Side-chain substitutions in a nanobody against MazF

The target was MazF, a transcriptional modulator of the MazE/toxin system from Methanosarcinaceae, and the starting design was a nanobody (VHH). All structures and binding effects described here were predicted, and none were measured.

Target sequence, possibly one domain of the protein: MVHKGNIVIIPFPFTDNNNTKLRPAIAVSDQMRQDVILCQVTFRKPADNCAVWFSDSDLSEGALRQGSWIRVNKIFTMDSSNILKIIGTVHIKKQKEIQDKLLKLFL

Starting nanobody: QVQLVESGGGLVQAGGSLRLSCAASGSISRFDFMGWYRQAPGKERELVAAIDNDGTIRYYADSVKGRFTISRDNAKNTVYLQMNSLKPEDTAVYYCAAYEGSTFREYWGQGTQVTVSS

Predicted complex (target, then binder):
Amino acid sequence: MVHKGNIVIIPFPFTDNNNTKLRPAIAVSDQMRQDVILCQVTFRKPADNCAVWFSDSDLSEGALRQGSWIRVNKIFTMDSSNILKIIGTVHIKKQKEIQDKLLKLFL
Amino acid sequence: QVQLVESGGGLVQAGGSLRLSCAASGSISRFDFMGWYRQAPGKERELVAAIDNDGTIRYYADSVKGRFTISRDNAKNTVYLQMNSLKPEDTAVYYCAAYEGSTFREYWGQGTQVTVSS
């Protein structure tokens, strides 16, 4: 079962040509029946200022060898059966930071 | 630096079997996942099967369940896709992929053609 703050690996057909690739994402909602709301995770800093940095020190579970960016404006719903693995969890302080940035998109 | 090399593709009649192999140039135990994708002409690349670093099977596409089996041999640094009861709809280029979760890096092979004739 997927919870807020879980870092997941998904098979995602993003908008970049016809390639489906394994991509990291982070859950910004708890699972709702079969559905979960995710935000895209990327290695490179986006230009749009809609991202939250995170690194290994932000994890309560799992490990990372490099930090990355959570893009709160790249939000989508996915059937949880398409999530291949939960590879980590960000701690509650980082979850709150993500939530605050996400909320600002609507204010 | 890791290279993935697929082999075992070819031409086979419907109802037949093929076994694809994906040999890695380094230890595959470091990857959180290894798996197989396929791309048919004019279609998007789709995930076919995925297996964890501990041998847990995480995914089969609905179109291949009961017919395809993914497995791994860490000693040989190889992942396999056993494809049984092949259908013309399984015709595609099959790509091996590996994912290292701690760096979010994805590694791809060059692909191997599978053609299933009716």

Residues are numbered sequentially along each chain, without an antibody numbering scheme. The nanobody's CDR3 lay across the target's strands, with Y99 against target I9 and L22 and F104 in a largely hydrophobic pocket. In CDR1, F33 rested on target I9, L84 and K85. D32 and the CDR2 residue D52 formed salt bridges with target K85, while framework residues met target P11 and T20 to L22. Each mutant was built on and compared with the baseline, the best design up to that point.

Mutant 1. F33V shortened the CDR1 side chain that lay on target I9, L84 and K85. Computed binding went up sharply, and the mutant became the baseline. V33 touched target L22 and L84, while the binder's D32 traded its salt bridge with target K85 for contact with I87. The compact valine probably let the loop settle better than the bulky ring had.

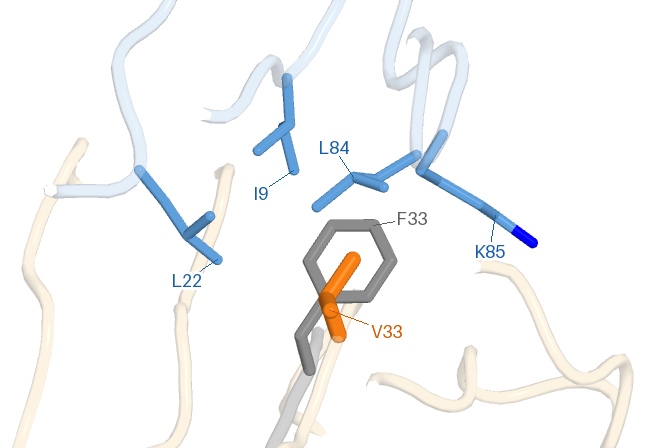
F33V beside target I9, L22, L84 and K85, with the old side chain in gray, the new one in orange and target residues in blue. The close-ups each come from a single predicted structure, whose polar contacts are dashed; some don't hold up in repeat predictions, and the text doesn't count them.

Mutant 2. F104L replaced the CDR3 ring that now contacted target P24, F54, L64 and S68. The substitution was predicted to impair binding and was dropped. Leucine reached only target L64, and framework R45 lost backbone hydrogen bonds to the target. In this baseline, the smaller side chain apparently left the pocket underfilled.

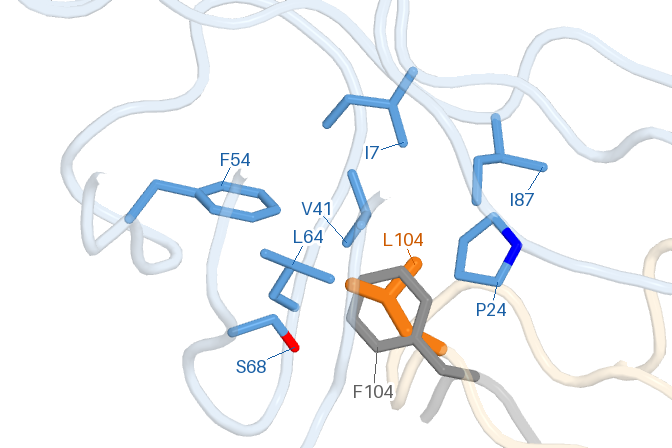
F104L with target I7, P24, V41, F54, L64, S68 and I87.

Mutant 3. S102T added a methyl group to a CDR3 residue whose backbone was hydrogen-bonded to that of target R65. Computed binding hardly moved, so serine stayed. Threonine kept the bond and also touched target A63. Because the bond involved only main-chain atoms, a small side-chain change could plausibly leave it undisturbed.

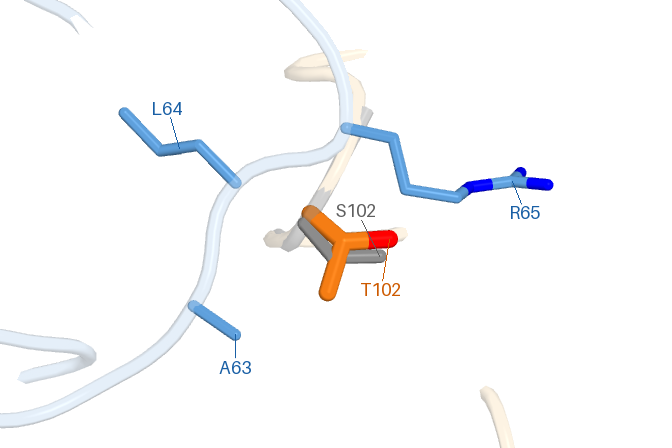
S102T near target A63, L64 and R65.

Mutant 4. D32P altered the CDR1 aspartate that rested against target I87. Computed binding went up, and proline entered the baseline. P32 contacted target I9, K85 and I87, and the neighboring V33 gained target I9. An uncharged ring probably suited the two isoleucines better than a carboxylate that had already lost its partner.

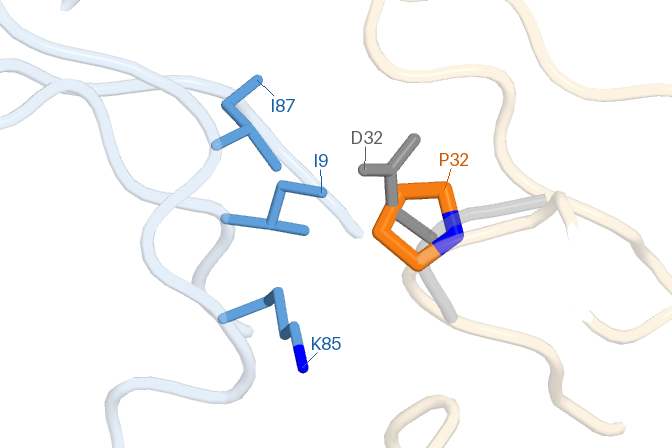
D32P alongside target I9, K85 and I87.

Mutant 5. T103P changed the CDR3 threonine lying against target R65. This was predicted to impair binding, and threonine was retained. P103 met target P24 and L64 instead, while the binder's P32 and V33 lost target I9 and L22, respectively. Proline's constrained backbone may have shifted the nanobody at the expense of CDR1 packing.

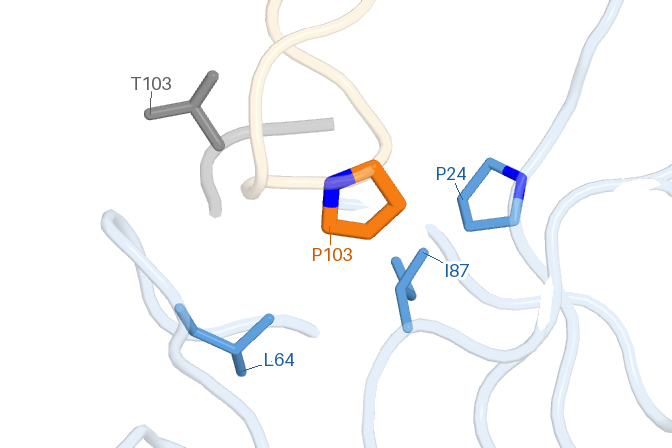
T103P with target P24, L64 and I87, the old binder superimposed on the new pose.

Mutant 6. S102Y put an aromatic side chain where serine touched target R65 and shared a backbone hydrogen bond with it. Computed binding went down, leaving the baseline as it was. Tyrosine preserved the bond but packed against target A63 in place of R65. Since threonine had been tolerated, the ring may have been too large for this site.

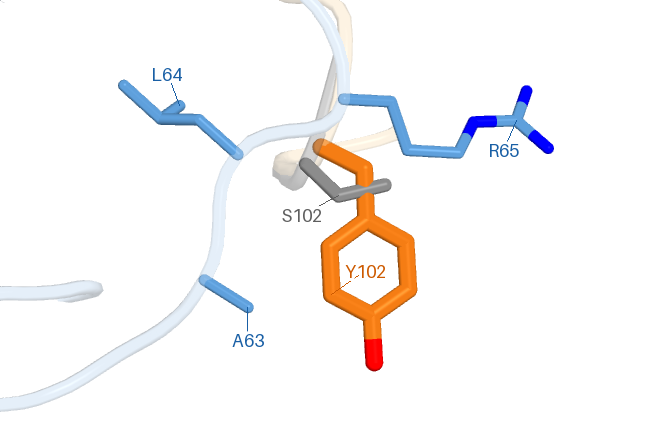
S102Y next to target A63, L64 and R65.

Mutant 7. S102F replaced the same serine, beside target R65, with a ring lacking the hydroxyl. It was predicted to impair binding and was set aside. Phenylalanine kept the backbone bond and touched both target A63 and R65, so the contacts offered no clear explanation. Together, the variants suggested that bulk was the difficulty.

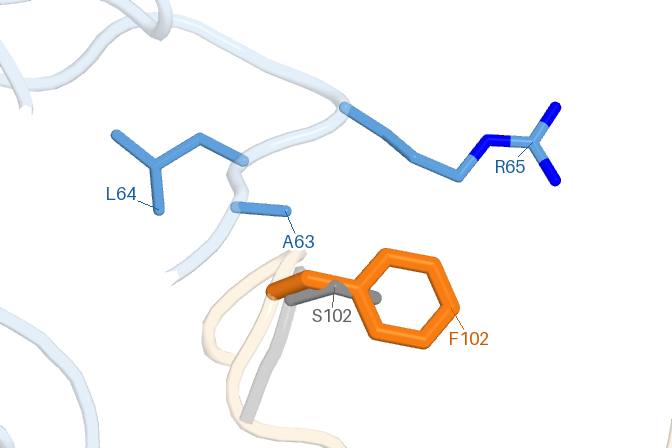
S102F with target A63, L64 and R65.

Mutant 8. Y99F removed the hydroxyl from the CDR3 tyrosine on target I9 and L22. The change was predicted to improve binding and was carried forward. F99 kept both contacts and added target R23 and P24, while the binder's D52 regained its salt bridge with target K85. Without a polar group to bury, the ring probably sat more easily on this hydrophobic surface.

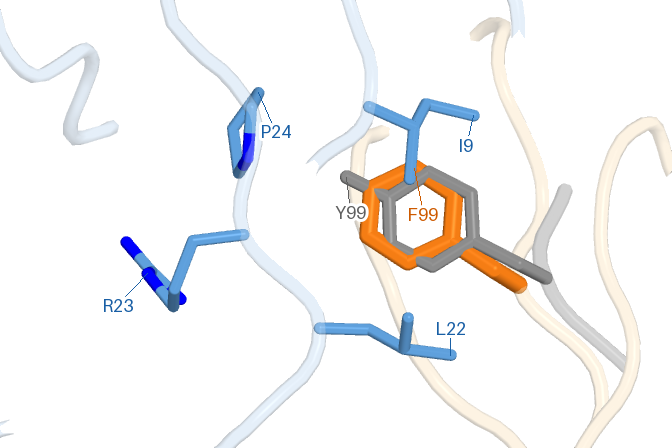
Y99F against target I9, L22, R23 and P24.

Mutant 9. N53D introduced a negative charge at a CDR2 asparagine hydrogen-bonded to target K85. Computed binding went down, and asparagine remained. D53 formed a salt bridge with that lysine, but the binder's P32, L47 and I57 each lost a contact. With binder D52 and D54 already paired to target K85, a third consecutive aspartate may have crowded too much charge together.

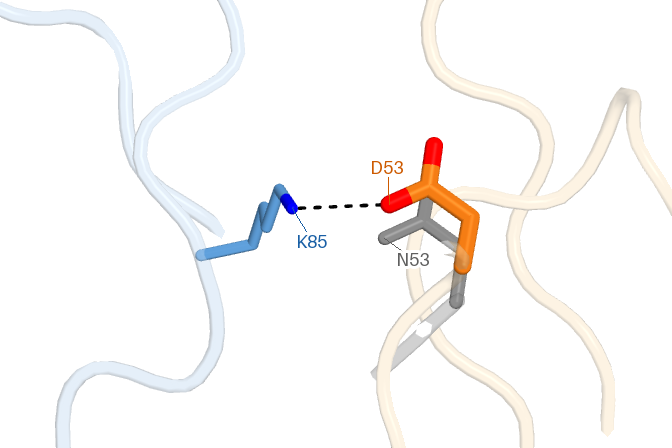
N53D and target K85.

Mutant 10. F99Q exchanged the CDR3 ring on target I9, L22, R23 and P24 for a polar amide. The mutant was discarded because computed binding went down. Glutamine touched only target I9, and both CDR2 salt bridges to target K85 disappeared. As with the tyrosine comparison, the result pointed to a preference for a nonpolar side chain here.

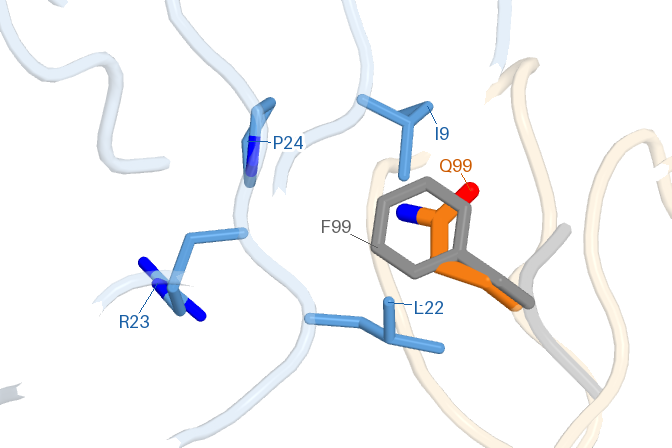
F99Q with target I9, L22, R23 and P24.

Mutant 11. F104Q replaced the phenylalanine then surrounded by target I7, P24, V41, F54, L64, S68 and I87. Glutamine was predicted to impair binding and was not kept. It hydrogen-bonded to target S68 and touched P24, F43 and L64, but lost the other hydrophobic partners. The new bond probably could not repay the lost packing and the cost of burying an amide.

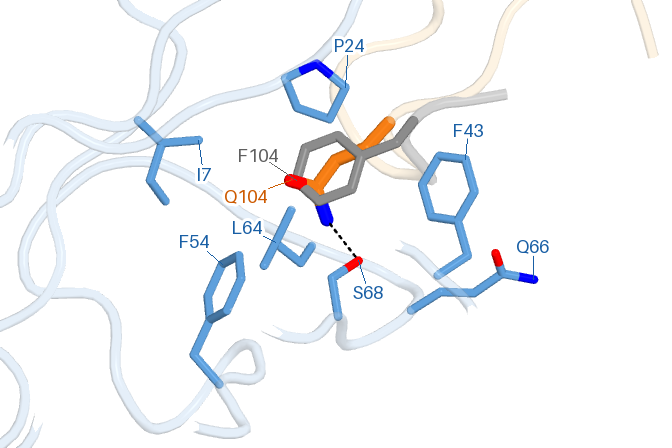
F104Q among target I7, P24, F43, F54, L64, Q66 and S68.

Mutant 12. D52M put a long, nonpolar side chain in place of a CDR2 aspartate paired with target K85. Computed binding went down steeply, and the baseline stood. Methionine lay against target L84 and K85, and the salt bridges from binder positions 52 and 54 were both lost. This mutant alone could not separate the effect of lost charge from that of added bulk.

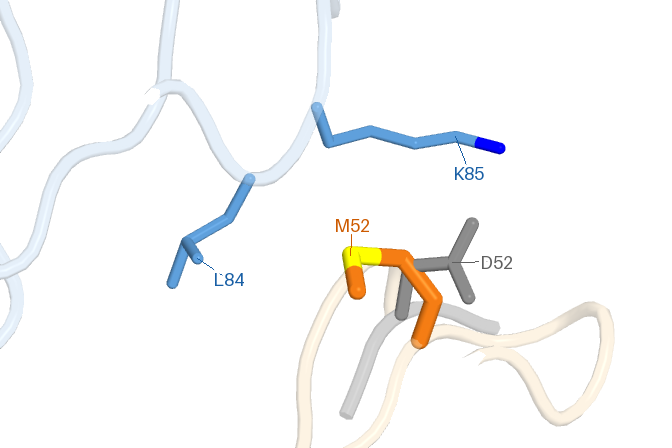
D52M beside target L84 and K85.

Mutant 13. D52S replaced the same partner of target K85 with a small, polar residue. Computed binding was essentially unchanged, and aspartate was kept. Serine only grazed target L84, and the same two salt bridges vanished. Their loss therefore seemed insufficient to explain the methionine result, which more likely reflected excess size or nonpolar character.

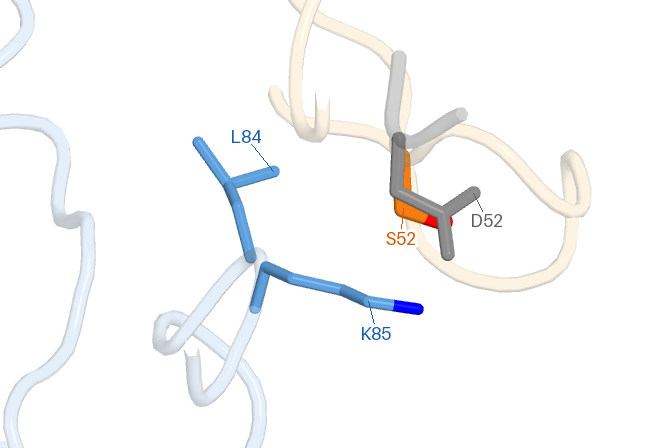
D52S near target L84 and K85.

Mutant 14. I57K placed a positive charge at the CDR2 isoleucine touching target L84. Lysine was predicted to improve binding and joined the baseline. It kept that contact without forming a salt bridge, and packing against target L84 was gained by binder Y59 and lost by A50. These small shifts did not clearly explain the gain, although lysine's hydrocarbon stem could have taken over isoleucine's packing role.

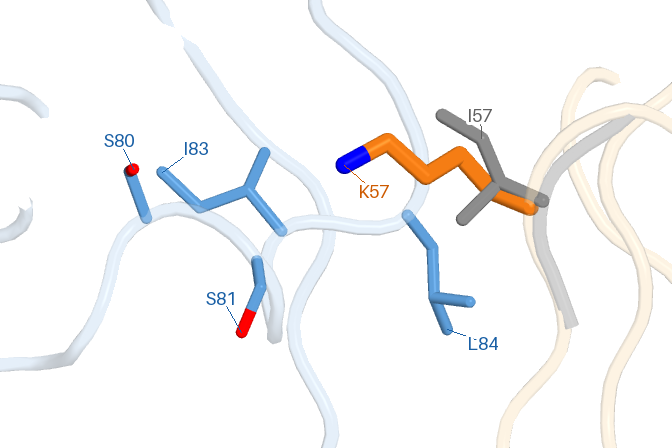
I57K with target S80, S81, I83 and L84.

Mutant 15. R105D reversed the charge of a CDR3 residue that only brushed target Q66. Computed binding stayed about level, so the substitution was not adopted. Aspartate made equally little contact, although the binder's S102 and T103 picked up target L64 and Q66, respectively. The position was probably too peripheral for its charge to matter much.

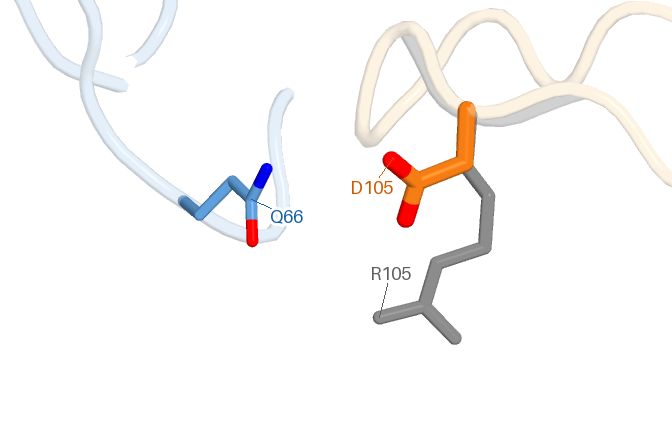
R105D and target Q66.

Mutant 16. P32V exchanged the CDR1 proline on target I9, K85 and I87 for a branched side chain. No appreciable effect on binding was predicted, and proline stayed. Valine touched only target I87. This suggested that the earlier gain owed more to replacing aspartate with a small nonpolar residue than to proline's rigidity.

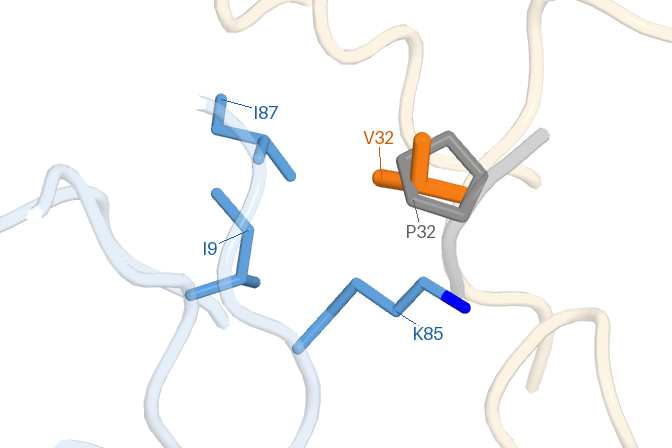
P32V alongside target I9, K85 and I87.

Mutant 17. Y59F removed the hydroxyl from the CDR2 tyrosine resting on target P11 and L84. Computed binding held steady, and the baseline kept tyrosine. Phenylalanine preserved both contacts and added target T20. The ring apparently supplied the packing, with the hydroxyl neither helping nor hindering.

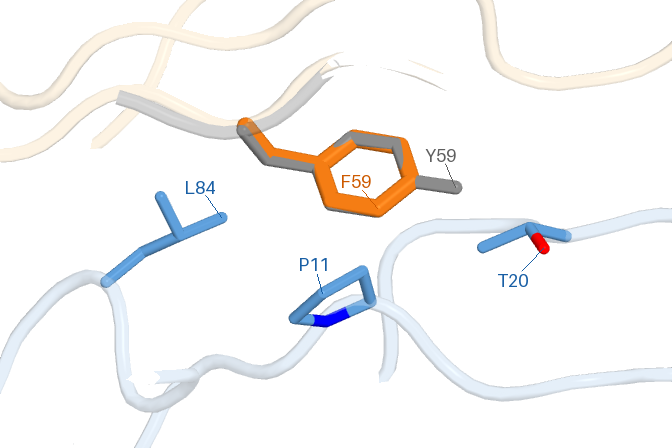
Y59F with target P11, T20 and L84.

Mutant 18. F104L was tried in the current baseline, where the ring contacted target I7, P24, V41, F43, F54, L64, S68 and I87. This time computed binding was about the same, and phenylalanine was retained. Leucine touched only target P24 and L64, so the contacts did not explain the tolerance. The substitutions adopted since mutant 2 may have made the interface less dependent on this pocket.

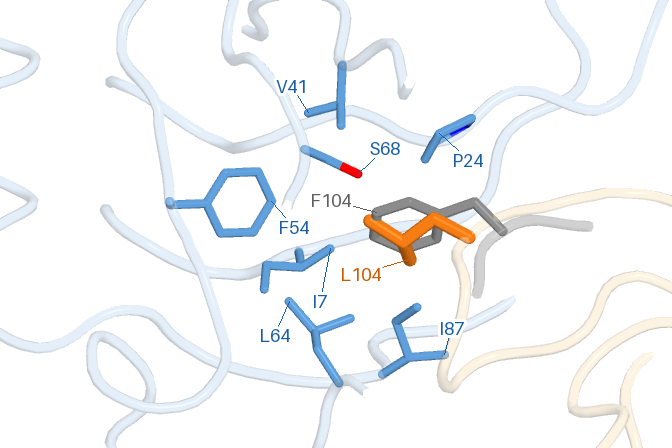
F104L among target I7, P24, V41, F54, L64, S68 and I87.

The best design overall was mutant 14, carrying D32P/F33V/I57K/Y99F. Its computed binding was far above that of the starting design, and its interface was predicted with confidence.

Final nanobody: QVQLVESGGGLVQAGGSLRLSCAASGSISRFPVMGWYRQAPGKERELVAAIDNDGTKRYYADSVKGRFTISRDNAKNTVYLQMNSLKPEDTAVYYCAAFEGSTFREYWGQGTQVTVSS

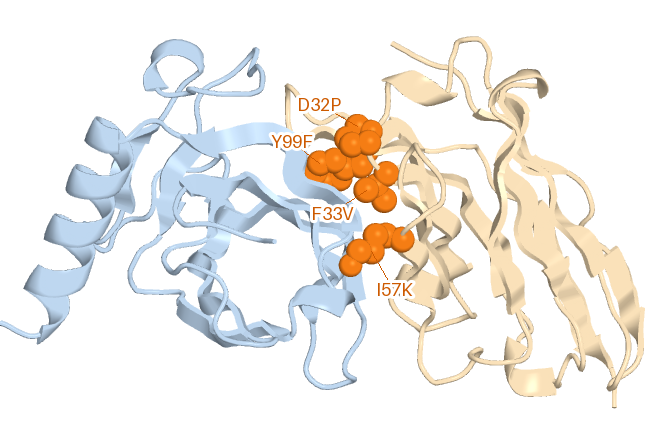
The final complex, with the target in pale blue, the binder in pale orange and side chains that differ from the start as orange spheres.

The predictions favored close, nonpolar coverage of target I9, L22, P24, L84 and I87. On the binder, this meant proline or valine at 32, valine rather than phenylalanine at 33, and phenylalanine rather than tyrosine or glutamine at 99. The pocket around target F54 and L64 favored a hydrophobic residue at binder position 104, where phenylalanine was the most dependable and leucine matched it only in the later baseline. In CDR2, lysine was preferred to isoleucine at 57, and either tyrosine or phenylalanine served at 59.

Near target K85, the predictions favored aspartate or serine at binder position 52 and asparagine at 53. Beside target R65, they favored serine or threonine at 102 and threonine at 103. The substitutions to avoid were methionine at 52, an added negative charge at 53, aromatic rings at 102, proline at 103, and glutamine at either 99 or 104.